Client: The target is a 4Fe-4S dicluster domain-containing protein from a Candidatus Bathyarchaeota archaeon.

Target sequence: MRITVDLNKCIGCGACELACSQKNDGAFRISKARIRVDKGPETILRDKKFAVYVCHQCENAPCILSCPQGALFKDSTTGIVKVDEDKCIGCSLCVQACPYNAIWIDALKGKAFKCQICDQVQPPCVNICPRNALSIGGGE

Starting minibinder sequence: DDKREYVIKILAALIFARRLFKKKGGKIKEEDFDEVLEFLRELMPDEDDKKLKKLAKKIIKKIKNVKNPEDMVEEALEIYLQ

This is the structural model for those sequences.
């Protein structure tokens, strides 16, 4: 289970980033978003070349395998890959290991953070998307 | 809920317009209005076009006076409340 992206529908607006950071950090701070949109040129209607970075919830997660502190783990109930901030030392090995560029280090806390699907409770990125480019699971 | 999502969309449009404004050296031309309007049409496909034109004008007017990104949240709220 993961947030899936249909890039053919994406318009690069970044509403998902704003909704995510507002829900998860209480502020409209794109640098804290757990989904990121490479918006490219301002003339989006012409080019429509966007990249969206969000965790793929990998089966054999490279981020878990790379972590020397055991801070990245699968939730035993949901299978969602999560970060234990108490164990995380901010070494960035998981950032380098992620093949989807979907893990970041919080500049203030010095801890890794990533999408955790809002614990499957109404992810705001899915709800806000004006093009229905985002969904939960492999639904396509 | 719906109000929060609408404010988020206004904020996304303000951020788009600020990027366009900065790219053009702080000069807004008539063609930039058309770009903001087209962005709004994609962002709010169910919204009345007359309302989108008014919204684009408000965004362009506000972005001329916005110097810092932190001011965009306040501007988005002002636009929503009008």

Consultant: Every structure and every effect on binding here is a computational prediction, not a measurement.

Client: The first variant is P69E, in binder helix 4, where proline has no steady target contact. Does it make the binder bind better?

Consultant: Yes, predicted binding goes up, and this becomes the parent sequence. E69 has no steady contact either. Binder R19 gains contact with target T43, but the gain has no clear explanation.

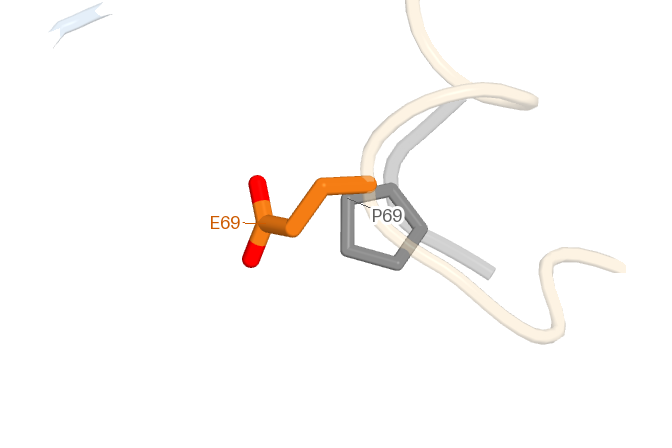
P69E, with no target residue near enough to draw; close-ups show old side chains gray, new ones orange and target residues blue. Dashes in these pictures mark polar contacts in a single prediction; the text goes by what most predictions agree on, which may be fewer bonds.

Client: Binder F16, in helix 1, rests against target T43. Is F16E likely to reinforce the interaction?

Consultant: No, it is predicted to undermine it, so the parent sequence stays. E16 forms a salt bridge with target K39, but binder R19 loses its packing against target K39 and T43, and binder E42 its bridge to target R131. Those losses may outweigh the new pair.

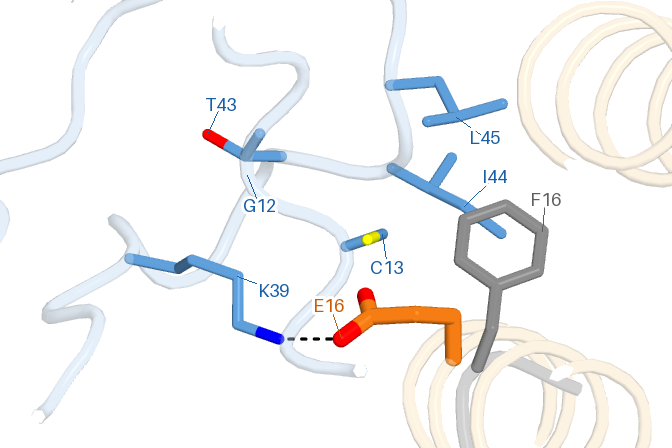
F16E beside target K39, T43 and I44.

Client: Binder L20 in helix 1 grazes target I44, L43 in helix 2 meets target C13, and V73 in helix 4 meets target F28. Where does L20A/L43K/V73F stand?

Consultant: Far behind the parent sequence in predicted binding, and it is dropped. No reliable pose emerges. Burying a lysine or crowding target F28 could be responsible, but the replacements cannot be separated.

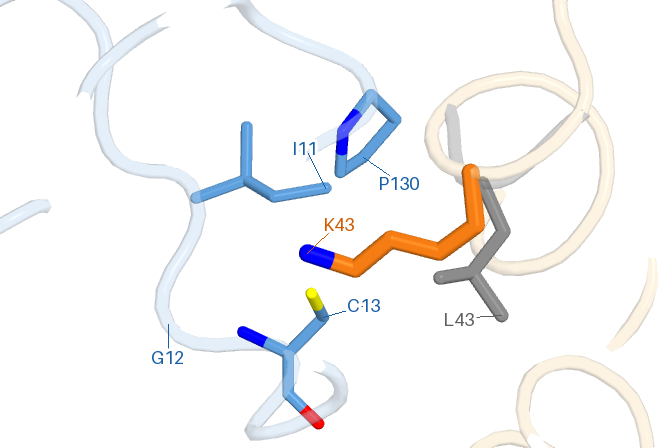
L43K laid onto the earlier pose, near target I11, C13 and P130.

Client: Binder R19, in helix 1, touches target T43 and the like-charged K39. Does R19N improve binding?

Consultant: No, it is predicted to bind worse, so R19 stays. Asparagine makes no steady contact. Arginine's reach apparently offers more than the nearby positive charge costs.

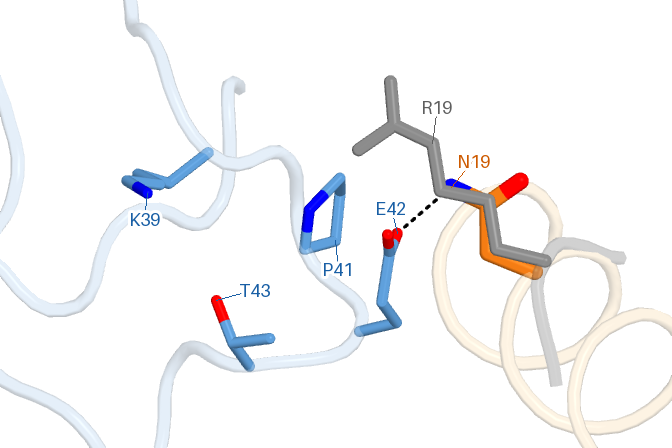
R19N near target K39 and T43.

Client: Binder F39, in helix 2, lies against target C13. Is F39A likely to strengthen the interaction?

Consultant: No, it is predicted to weaken it greatly, so F39 stays. The binder can no longer be placed with confidence. Removing the ring probably leaves a hollow in a central nonpolar contact, and may also loosen the binder's fold.

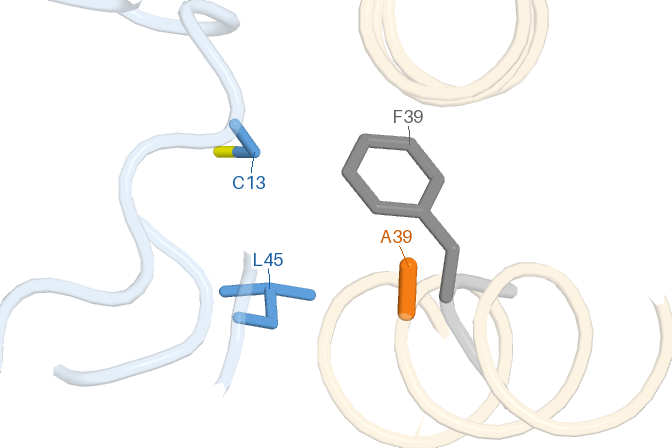
F39A beside target C13 and L45.

Client: Binder E5 and K9, in helix 1, touch target I128, while binder E42 in helix 2 pairs with target R131. Where does E5K/K9R/E42L stand?

Consultant: Ahead in predicted binding, making it the new parent sequence. K5 lies against target N127 and I128, hydrogen bonding to the N127 backbone. R9 bonds to the backbone of target I128 and touches P130. L42 trades the salt bridge for contact with target I11. Long hydrogen bond donors plausibly suit this backbone, and leucine the nonpolar loop, but no replacement earns sole credit.

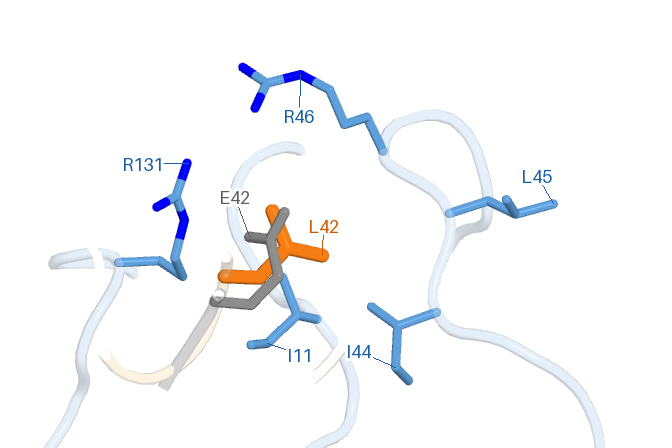
Binder E42L among target I11, I44, L45 and R131.

Client: Binder K3, in helix 1, has no lasting target contact. Does K3R help binding?

Consultant: No, predicted binding stays about the same, and K3 remains. Arginine also finds no partner and preserves the charge, which probably explains it.

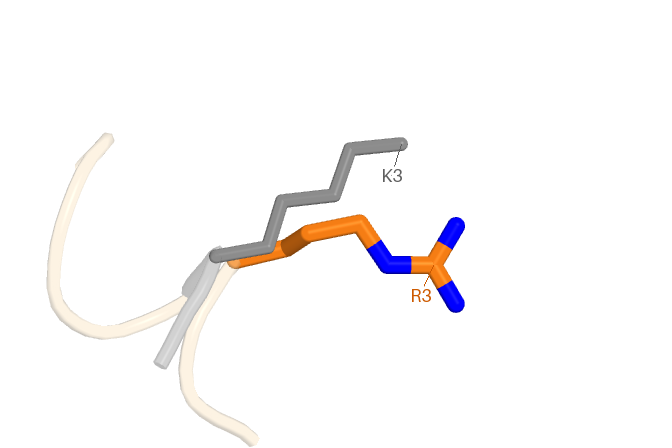
K3R, with no target residue close enough to show.

Client: Binder F16 now rests on target I44. Is F16E likely to reinforce the interaction in this parent sequence?

Consultant: No, the prediction leaves it about as is, and F16 stays. E16 again bridges to target K39, and it touches target I44 and bonds to its backbone. Binder R19 keeps its packing this time, which may be why the earlier penalty disappears.

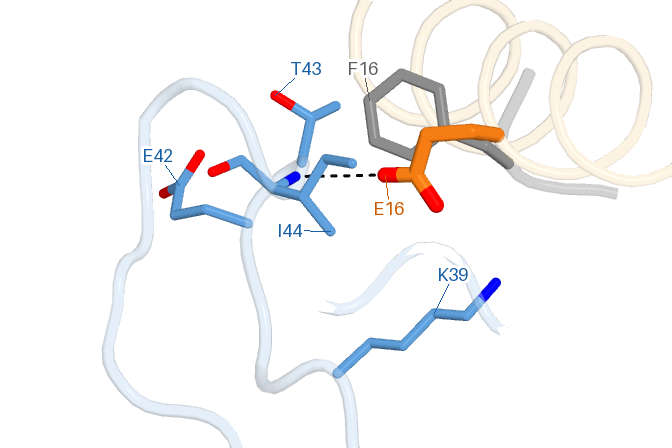
F16E with target K39, E42, T43 and I44.

Client: Binder I15 in helix 1 touches target L18, D34 in helix 2 has no steady partner, and E70 in helix 4 brushes target R29. Where does I15H/D34E/E70D stand?

Consultant: Ahead in modelled binding, and all three replacements join the parent sequence. H15 spans target L18 and I30, D70 forms a salt bridge with target R29, and E34 stays unengaged. Binder K23 also pairs with target E42, and binder E69 bonds to the backbone of target I30. The fuller contact around target R29 and I30 may explain the gain.

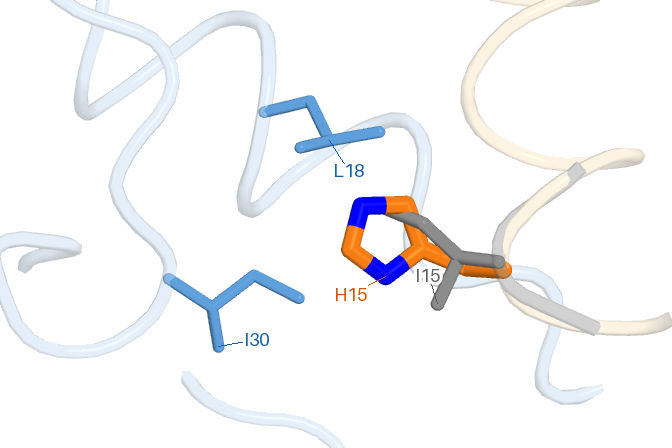
I15H against target L18 and I30.

Client: Binder L11, in helix 1, touches target L18 and F28. In helix 2, E38 meets target I44, and L43 meets target C13 and P130. Does L11I/E38I/L43Y bind better?

Consultant: No, predicted binding is far worse, and the variant is discarded. Binder I11 keeps the same partners, I38 loses contact, and Y43 touches target I11, C13, A15 and P130. Tyrosine may be too bulky or polar there, since more contact need not mean a better fit.

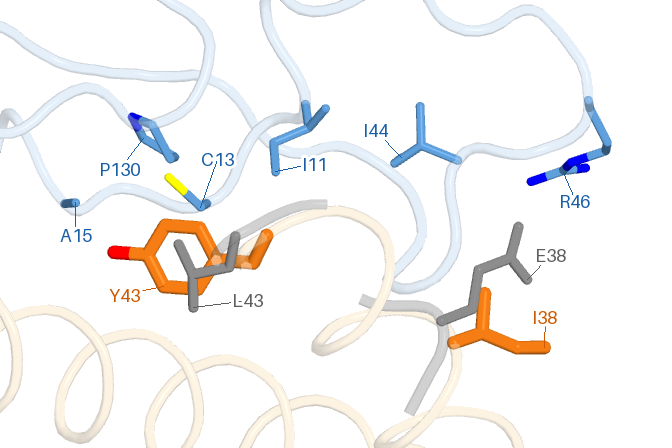
L43Y and E38I with target I11, C13, A15, I44 and P130.

Client: Binder L11 sits on target L18 and F28, while binder K23, in helix 1, and D70 bridge to target E42 and R29, respectively. Is L11Y/K23F/D70I likely to reinforce the interaction?

Consultant: No, it is predicted to undermine it severely, so the parent sequence stands. Y11 keeps its neighbours and F23 still touches target E42, but both salt bridges vanish, as does binder E69's bond to target I30. Lost polar pairing is a plausible cause, though tyrosine's bulk could contribute.

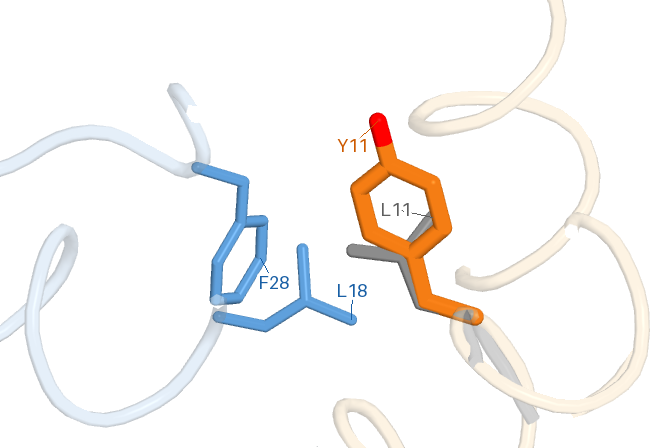
L11Y against target L18 and F28.

Client: In binder helix 1, R9 engages target I128 and P130, A12 touches target A15, and R19 lies along target K39. Where does R9E/A12I/R19K stand?

Consultant: Far behind in predicted binding, and it is not kept. The pose shifts. E9 loses contact, I12 touches target A15 and I128, and K19 moves to target C13, E17 and V37. Binder K5 and I8 lose some packing. The larger residue at 12 may wedge the helix out of place, though the charge reversal at 9 could also matter.

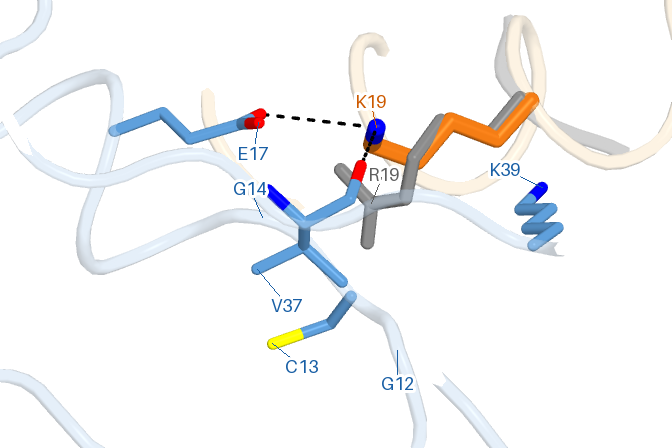
R19K, with the old binder laid onto the new pose, near target C13, E17, V37 and K39.

Client: Binder K23 has a salt bridge to target E42. Does K23R improve binding?

Consultant: No, computed binding is about the same, so K23 stays. Arginine gives up the bridge and only skims target P41 and T43, suggesting this pair contributes little.

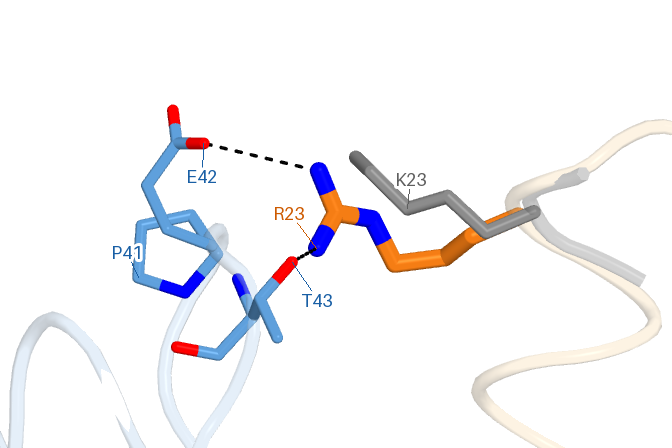
K23R near target P41, E42 and T43.

Client: Binder L42 contacts target I11 and I44. Is L42Y likely to strengthen the interaction?

Consultant: No, it is expected to remain much as it is, and L42 is retained. Tyrosine touches target I11 and L45, so either side chain seems able to cover this nonpolar patch.

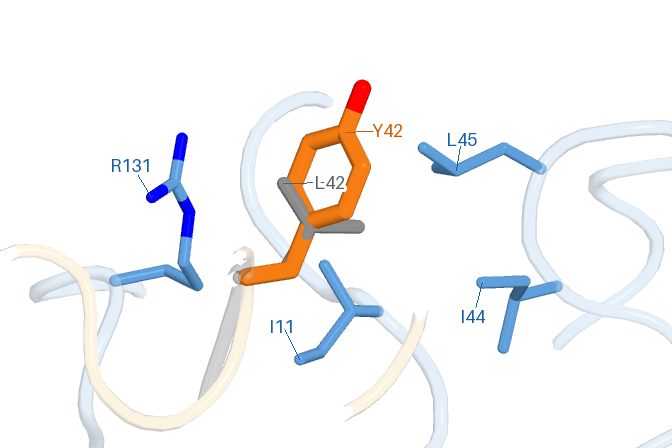
L42Y beside target I11, I44 and L45.

Client: Binder L11 touches target L18 and F28, F39 touches target C13 and I44, and P45, in a binder loop, grazes target P130. Where does L11F/F39M/P45L stand?

Consultant: Behind the parent sequence in predicted binding, so it is set aside. F11 keeps the same partners, M39 meets target C13 and L45, and binder L45 only brushes target P130 and R131. Binder L43 loses target P130. Flexible methionine may fill the site less well than a ring, but either other replacement could be responsible.

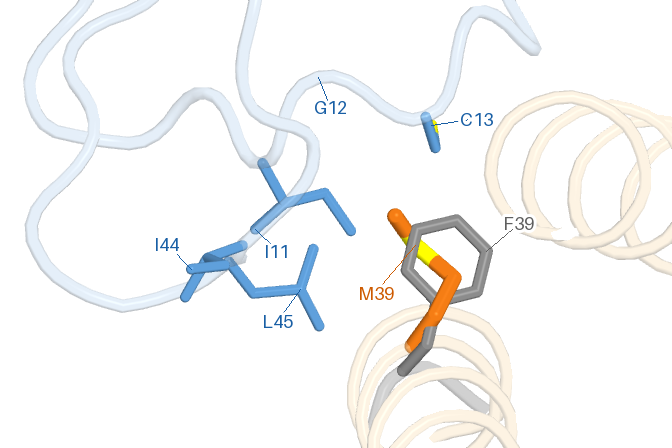
F39M near target C13, I44 and L45.

Client: Binder R9 bonds to the backbone of target I128 and touches P130. Does R9Q bind better?

Consultant: No, predicted binding hardly changes, and R9 stays. Glutamine makes no steady contact, so arginine's bond appears dispensable, and it may not be what drives the gain from E5K/K9R/E42L.

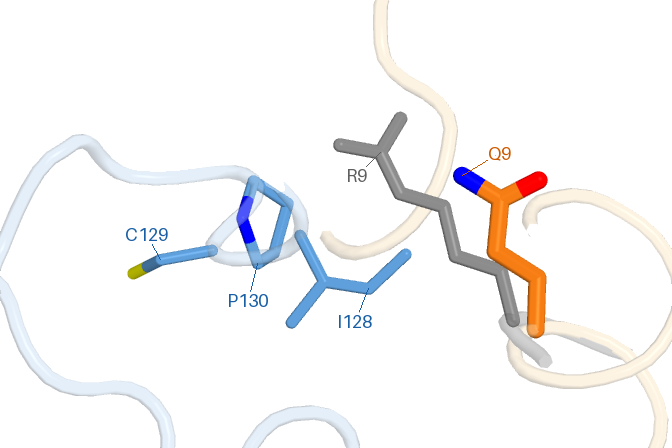
R9Q beside target I128, C129 and P130.

Client: Binder L11 still rests on target L18 and F28. Is L11I alone likely to reinforce the interaction?

Consultant: Yes, it is predicted to, and it is carried forward. Isoleucine keeps both partners, binder I8 gains target L18, and the backbone of binder L42 bonds to target R131. A different shape at the same size may seat the helix better. The poor result for L11I/E38I/L43Y therefore probably comes from the other replacements or the combination.

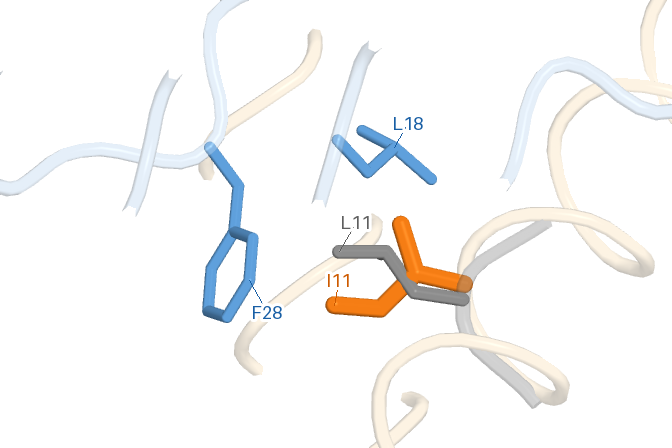
L11I against target L18 and F28.

Client: Which design is best overall?

Consultant: The one carrying E5K/K9R/L11I/I15H/D34E/E42L/P69E/E70D. Its predicted binding is far better than the starting design's, and its interface is confidently modelled.

Final sequence: DDKRKYVIRIIAALHFARRLFKKKGGKIKEEDFEEVLEFLRLLMPDEDDKKLKKLAKKIIKKIKNVKNEDDMVEEALEIYLQ

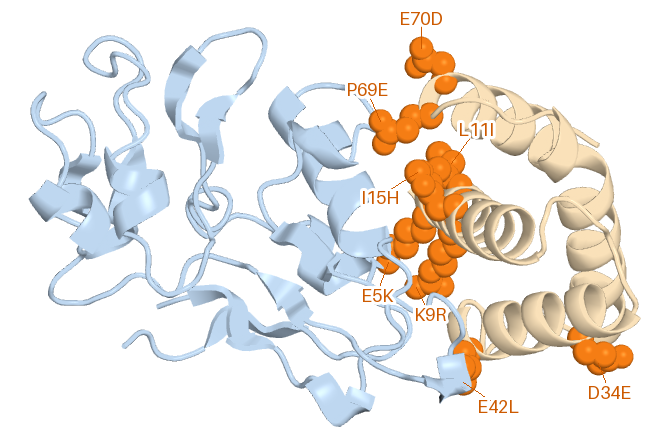
The final complex, target pale blue and binder pale orange, with side chains that differ from the start as orange spheres.

Client: What does this target want from a binder?

Consultant: The predictions favor closely fitted nonpolar contacts on two patches. On one, binder I8, I11, A12, H15 and V73 cover target A15, L18, F28 and I30, with isoleucine preferred to leucine at 11. On the other, binder F39, L42 and L43 cover target I11, C13 and L45. Phenylalanine is favored at 39, while 42 accepts leucine or tyrosine.

Around these, they favor polar side chains that reach a partner: binder K5 at target N127, a long R19 along target K39, and acidic E69 and D70 by target R29. Support for K5, H15, L42 and D70 comes from grouped replacements. Binder positions 3, 9 and 23 tolerate the mild polar replacements tried, and glutamate at 16 is neutral at best.

Avoid cutting back binder F39 or R19. Be wary of extra bulk at binder 11, 12 or 73, lysine or tyrosine at 43, an acid at 9, and losing the acid at 70, although each appears only alongside other replacements.